Scientist: Our target is an SsgA family regulator of sporulation and cell division from Streptomycetaceae, and the binder is a 91-residue helical miniprotein.

Target: MDLITARTTMQLRTGVDTVVPVTAECSYSTADPFAVRCQFPGERDSVDWVFGRDLLARGLTAGCGDGDVHIAPADRQNVYIAVAGPNGVALLVASVSDLVDFLTRSYALVPKGTEGAHIDWDACIDRLLASPS

Starting binder: NKKKKLKKQLKKLIKKYQEEDPEKFEEVMSNQGKYRKKLESSEEIRQEVKEALIKQLGLDEETAQELVNRLKSLPDPLIAAVIAIALIHLQ

Predicted complex (target, then binder):
Amino acid sequence: MDLITARTTMQLRTGVDTVVPVTAECSYSTADPFAVRCQFPGERDSVDWVFGRDLLARGLTAGCGDGDVHIAPADRQNVYIAVAGPNGVALLVASVSDLVDFLTRSYALVPKGTEGAHIDWDACIDRLLASPS
Amino acid sequence: NKKKKLKKQLKKLIKKYQEEDPEKFEEVMSNQGKYRKKLESSEEIRQEVKEALIKQLGLDEETAQELVNRLKSLPDPLIAAVIAIALIHLQ
Repeated sequence: MDLITARTTMQLRTGVDTVVPVTAECSYSTADPFAVRCQFPGERDSVDWVFGRDLLARGLTAGCGDGDVHIAPADRQNVYIAVAGPNGVALLVASVSDLVDFLTRSYALVPKGTEGAHIDWDACIDRLLASPS
Repeated sequence: NKKKKLKKQLKKLIKKYQEEDPEKFEEVMSNQGKYRKKLESSEEIRQEVKEALIKQLGLDEETAQELVNRLKSLPDPLIAAVIAIALIHLQ
């Protein structure tokens, strides 16, 4: 199991004209090869968001969504990331270059189209078939 | 035993899906949240999955219903959604 991490500063929109910088820790693991995880600091605890690696890649050039996550270009240097949570929708502005660097590292580790070979289907099926005792 | 047999059947079904329609498999995995929400929000989709489980794996109704419920609620729902879609797609 291999892991790639990156830290990037995002601007969290807290009001009409108000943004707050937050440090996001993004990670990619070969154990979950179709997904990326972004961890954001909360007031007391960090918050994790998991979404498709290819969703992030497509979102850098065109608006796209996947359930609770929507990603779209803001300008040449920035992307919008909108995440819906229990307390409403959070809007973040993130660096294109940082996300491109992160994604490039992830695709060098696990090329597109090769993700399925990394999934442990025995473990997945065991979890599916395990009942609470 | 019954659980070990079912595991072998599910593993074979997933491998068959990956080999027969790799483009659909990749599309589902790349849009996992969309397909998870379909499973969670659509009784029609859940019924189709249950019918496929009965037909393709020889399960009784109660076992198939329990498995559909597990697919909805797994802590790792993205992989479980692939199993559900594979069952519908290969029907």

Where does it sit?

Colleague: Along the target's last helix, around W121 to L129, and on neighbouring loops and strands that include F34, D54 and D66. All structures and binding effects here are computed, not measured.

Scientist: What do M29F, N31D and L74I do to the binder?

Colleague: M29 rests on target F34, N31 hydrogen-bonds to target R58, and L74 touches target L128. The modelled interaction gets weaker, so we keep the starting design. F29 reaches more target residues, adding I119 and W121, but binder F25 loses target F34. D31 also puts negative charge near target D66, which may repel it.

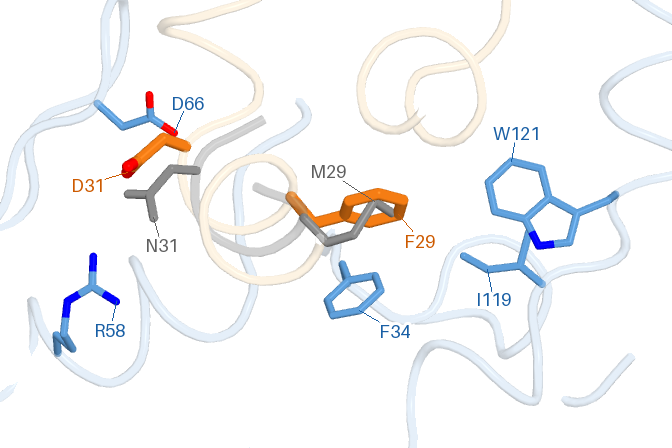
M29F and N31D near target F34, R58, D66 and W121, with old side chains gray, new ones orange and target residues blue. These views use one predicted model apiece and draw its polar contacts as dashes; some don't hold up in repeat predictions, and the text doesn't count them.

Scientist: And K7R, M29V and R70F?

Colleague: Besides M29's contact, K7 forms a salt bridge with target D126, and R70 hydrogen-bonds to the target backbone at L128 and A130. This mutant is a far poorer predicted binder. It has no reliable placement on the target, so contacts cannot tell us why.

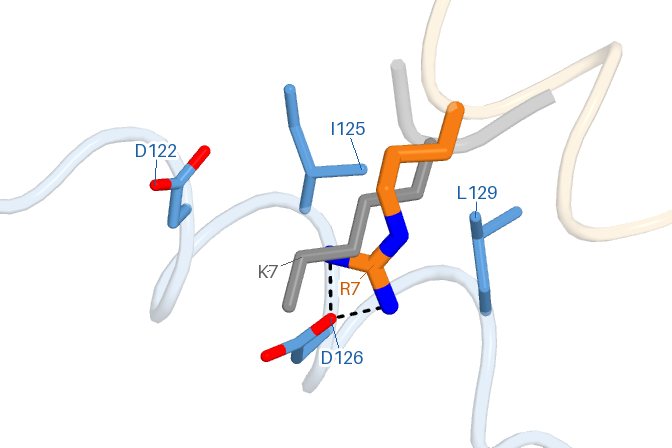
K7R with target D122, I125, D126 and L129.

Scientist: What about K37Q with L67Y?

Colleague: K37 pairs with target D68, and L67 lies against target L128. The mutations are predicted to impair binding. The salt bridge disappears, and although Y67 adds target L129, binder F25 leaves target F34 and W121. Losing that aromatic packing may be the cost.

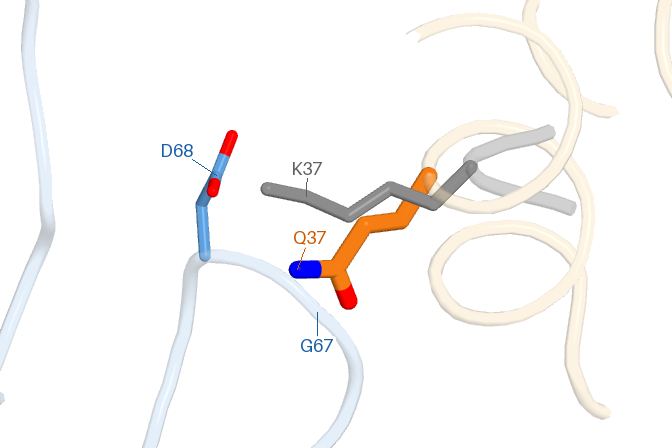
K37Q beside target G67 and D68.

Scientist: How do S30Q and Q32R fare?

Colleague: S30 hydrogen-bonds to target D54, while Q32 only grazes target F34 and D66. The modelled interaction gets stronger, making this the current lead. The longer Q30 reaches target F34 and bonds to the backbone of R53 and D54, while R32 forms a salt bridge with target D32. Either could explain the gain.

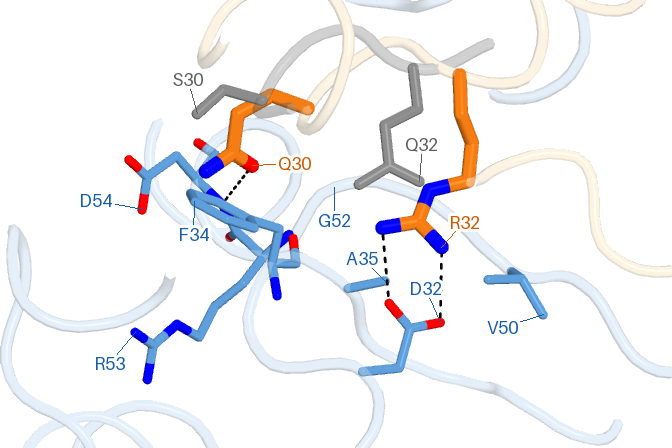
S30Q and Q32R among target D32, F34, R53 and D54.

Scientist: Suppose we add L6A, L10A and K37R?

Colleague: L6 touches target L129, L10 touches target I125, and K37 still pairs with target D68. Predicted binding is essentially unchanged, and the current lead stays. A10 keeps its contact, A6 nearly loses its own, and R37 has no stable partner. The D68 bridge therefore looks dispensable.

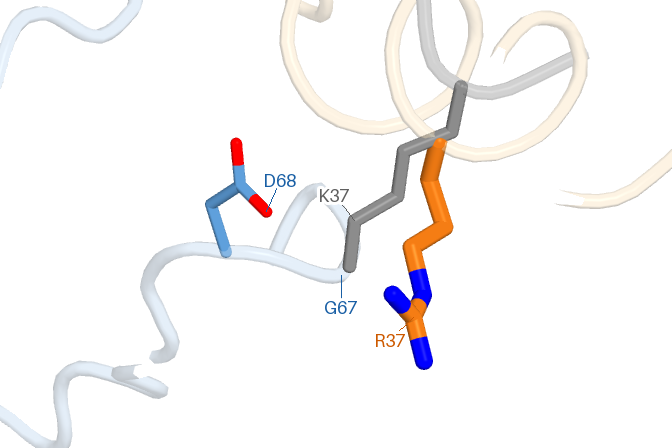
K37R near target G67 and D68.

Scientist: What happens with L6I, K15L and G33V?

Colleague: L6 sits on target L129, K15 has no consistent contact, and G33 brushes target D66 and D68. The mutant is a better predicted binder and becomes the current lead. I6 keeps its partner and L15 skims target W121. V33 nestles against target F51 and D66 to D68, and binder residues 32 to 34 make backbone hydrogen bonds to D66. Valine plausibly fills space that glycine leaves empty, though it is not tested alone.

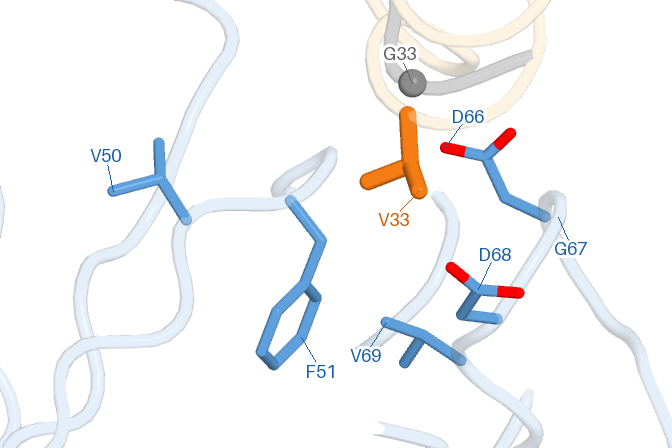
G33V against target F51, D66, G67 and D68.

Scientist: Then K11M, N31E and L78I?

Colleague: K11 forms a salt bridge with target D122, N31 touches target D66, and L78 meets target D32. The modelled interaction holds about steady, so none is kept. M11 loses the bridge and E31 puts like charge near D66, while I78 gains target C124. These effects may be small or may cancel.

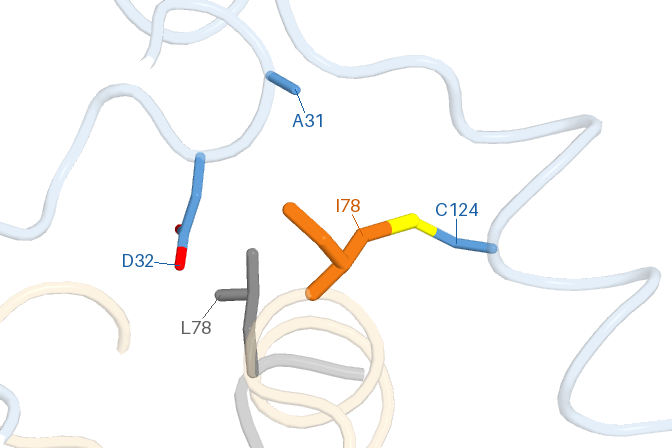
L78I with target A31, D32 and C124.

Scientist: How about L15F, F25V and L71R?

Colleague: L15 lightly touches target W121, F25 lies against target F34 and W121, and L71 meets target L128. Predicted binding is greatly impaired. F15 settles on W121, but V25 and R71 both lose their partners. Shrinking one hydrophobic side chain and replacing another with a charged one probably costs more than F15 supplies.

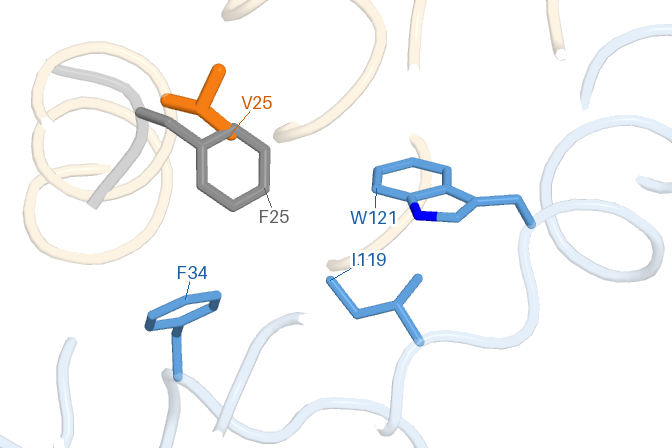
F25V near target F34, I119 and W121.

Scientist: And K7I, K34E and V82A?

Colleague: In the current lead, K7 pairs with target D122 and D126, K34's backbone bonds to target D66, and V82 has no lasting contact. The result is a poorer predicted binder. A82 touches target W121 and I7 adds target L129, but the lysine's salt bridges vanish. E34 keeps its backbone bond while bringing negative charge to D66. Both lysine replacements seem ill suited to this acidic surface.

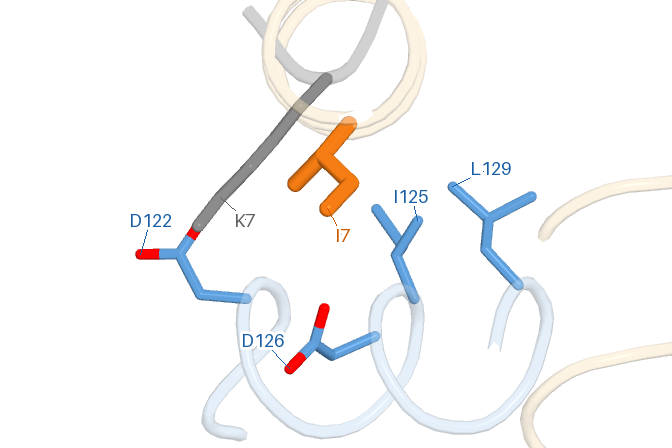
K7I beside target D122, I125, D126 and L129.

Scientist: What do M29I, R32P and R70E give?

Colleague: M29 touches target F34, R32 engages target D32 and D66, and R70 bonds to the target backbone at L128 and L129. The modelled interaction gets much weaker. I29 keeps its contact, but proline has neither a charge nor a backbone NH, and P32 disengages. E70 bonds to target S131 instead. It cannot donate hydrogen bonds to the carbonyls at the helix end as arginine can, which may add to the loss.

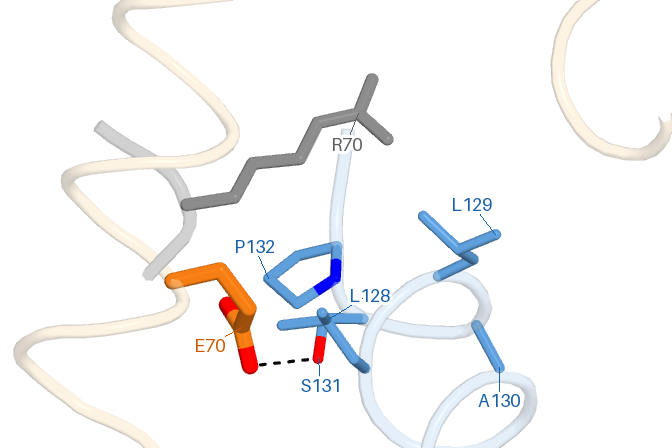
R70E with target L128, L129, A130 and S131.

Scientist: What of Q18E and Q56E?

Colleague: Q18 hydrogen-bonds to target W121, and Q56 has no regular partner. Predicted binding hardly moves, so the current lead stands. E18 gives up the bond and only brushes target G116, while E56 stays uninvolved. That bond appears to matter little.

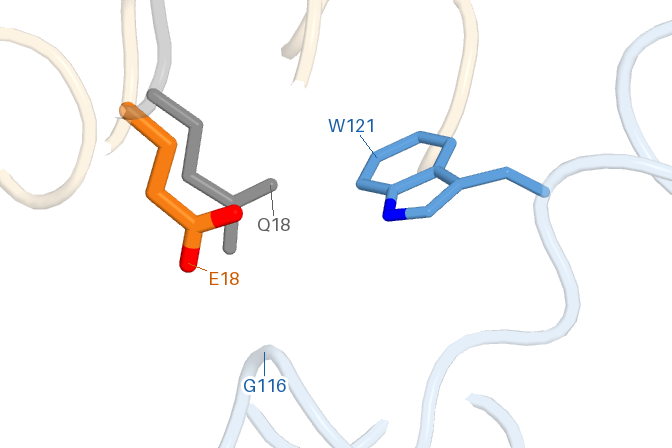
Q18E near target G116 and W121.

Scientist: And Q18E together with E26S and E40L?

Colleague: Q18 has that same bond, and E40 makes no persistent contact. E26 touches target F34 and pairs with target K112, but lies near target E115. This combination is predicted to improve binding and becomes the current lead. E18 again skims target G116, and L40 finds no partner. S26 sheds both the salt bridge and the like-charge encounter, while binder M29 gains target W121 and Q30 gains target G52. Given the previous mutant, E26S or E40L is the likelier cause, perhaps through serine letting its neighbours settle.

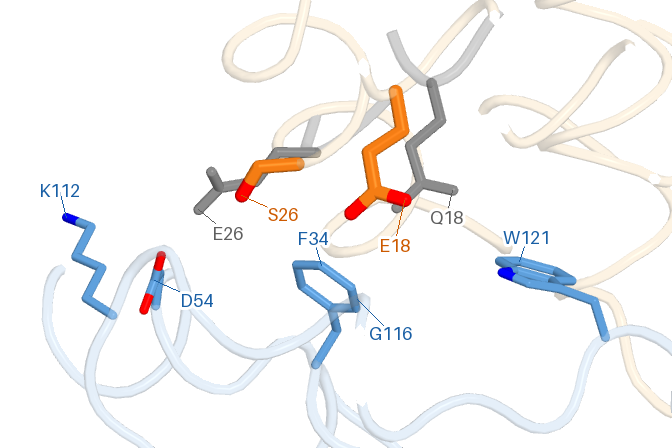
E26S and Q18E with target F34, K112, G116 and W121.

Scientist: What follows from F25V, M29W and V33Y?

Colleague: F25 and M29 both cover target F34 and W121, and V33 sits on target D66 and G67. We get a much poorer predicted binder. W29 adds target I119, but V25 again loses contact. Y33 gives up the D66 backbone bond and merely grazes target V50, suggesting that tyrosine is too bulky there.

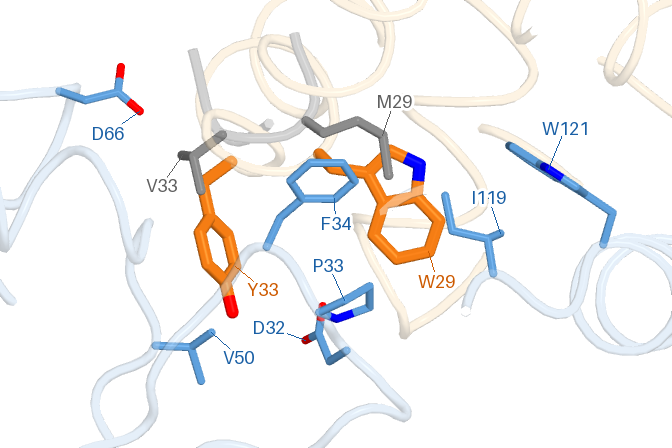
M29W and V33Y among target F34, V50, D66, I119 and W121.

Scientist: How do P77K, L78F and I85A compare?

Colleague: P77 and I85 have no stable target contacts, and L78 only just reaches target D32. The modelled interaction gets stronger, and this is now the current lead. K77 and A85 remain without partners, whereas F78 lies against target D32, I119, W121 and C124. The ring probably fills a largely hydrophobic hollow, though the other mutations could act indirectly.

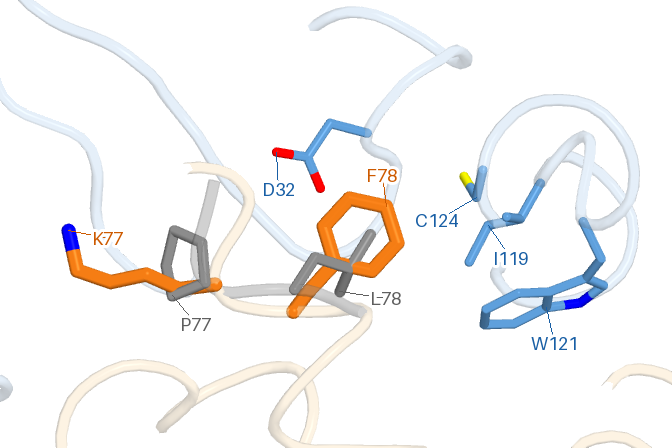
L78F and P77K with target D32, I119, W121 and C124.

Scientist: What about Q30R, N31K and L74I?

Colleague: Q30 bonds to target D54 and the backbone of R53 and D54, N31 touches target L55, and L74 touches target L128. These mutations are predicted to impair binding severely. K31 shifts to target D66 and I74 keeps its partner. R30 forms a salt bridge with D54, but loses the backbone bonds and approaches positive target R58. Glutamine's neutral amide seems the better fit.

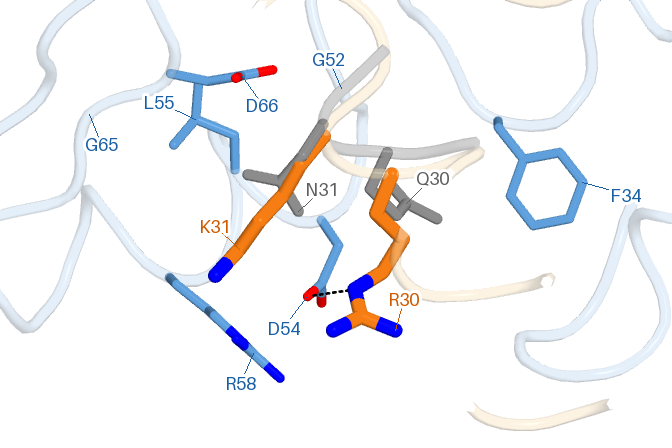
Q30R and N31K near target D54, L55, R58 and D66.

Scientist: And F25L, R70Y and D76N?

Colleague: F25 covers target F34 and W121, R70 bonds to the target backbone at L128 and A130, and D76 pairs with target R127. The modelled interaction is far weaker. L25 scarcely reaches W121, Y70 keeps only the bond to L128, and neutral N76 trades the salt bridge for contact with target V50. Any of these losses could contribute.

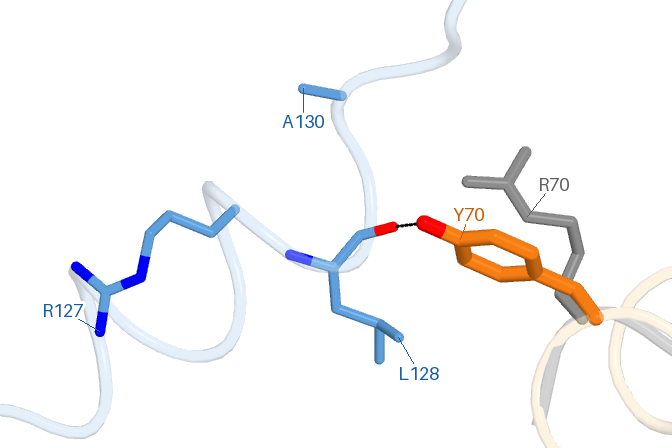
R70Y with target R127, L128 and A130, the earlier binder superimposed on the mutant's pose.

Scientist: Which design comes out best?

Colleague: The current lead, carrying L6I, K15L, Q18E, E26S, S30Q, Q32R, G33V, E40L, P77K, L78F and I85A. It is a far better predicted binder than the start, with a confidently modelled interface.

Its sequence is: NKKKKIKKQLKKLILKYEEEDPEKFSEVMQNRVKYRKKLLSSEEIRQEVKEALIKQLGLDEETAQELVNRLKSLPDKFIAAVIAAALIHLQ

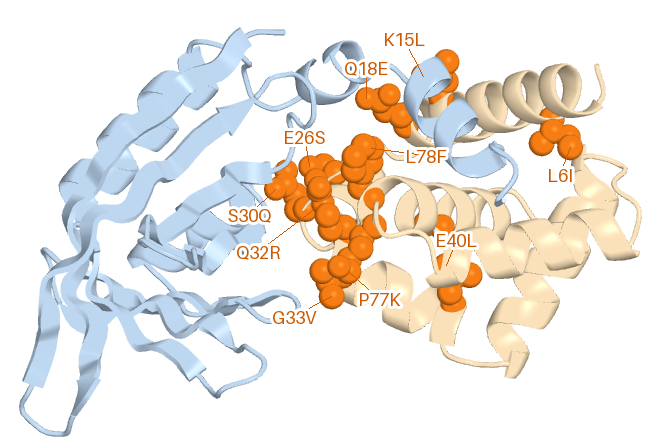
The final complex, with the target pale blue, the binder pale orange and side chains that differ from the start as orange spheres.

Scientist: So what does this target want from a binder?

Colleague: The predictions favor hydrophobic cover for target F34 and W121, supplied by binder F25, M29 and F78, and leucines at binder 67, 71 and 74 against target L128. They favor glutamine at 30 for the target backbone near D54, a compact valine at 33 beside target D66, and arginine at 70 for the end of the target helix. Complementary charges complete the interface: binder K7 with target D126, R32 with target D32, and D76 with target R127.

They argue against shrinking binder F25, replacing R70, or placing arginine at 30 or 71, proline at 32, tyrosine at 33 or an acid at 34. Because these mutations come in groups, each individual preference remains an inference.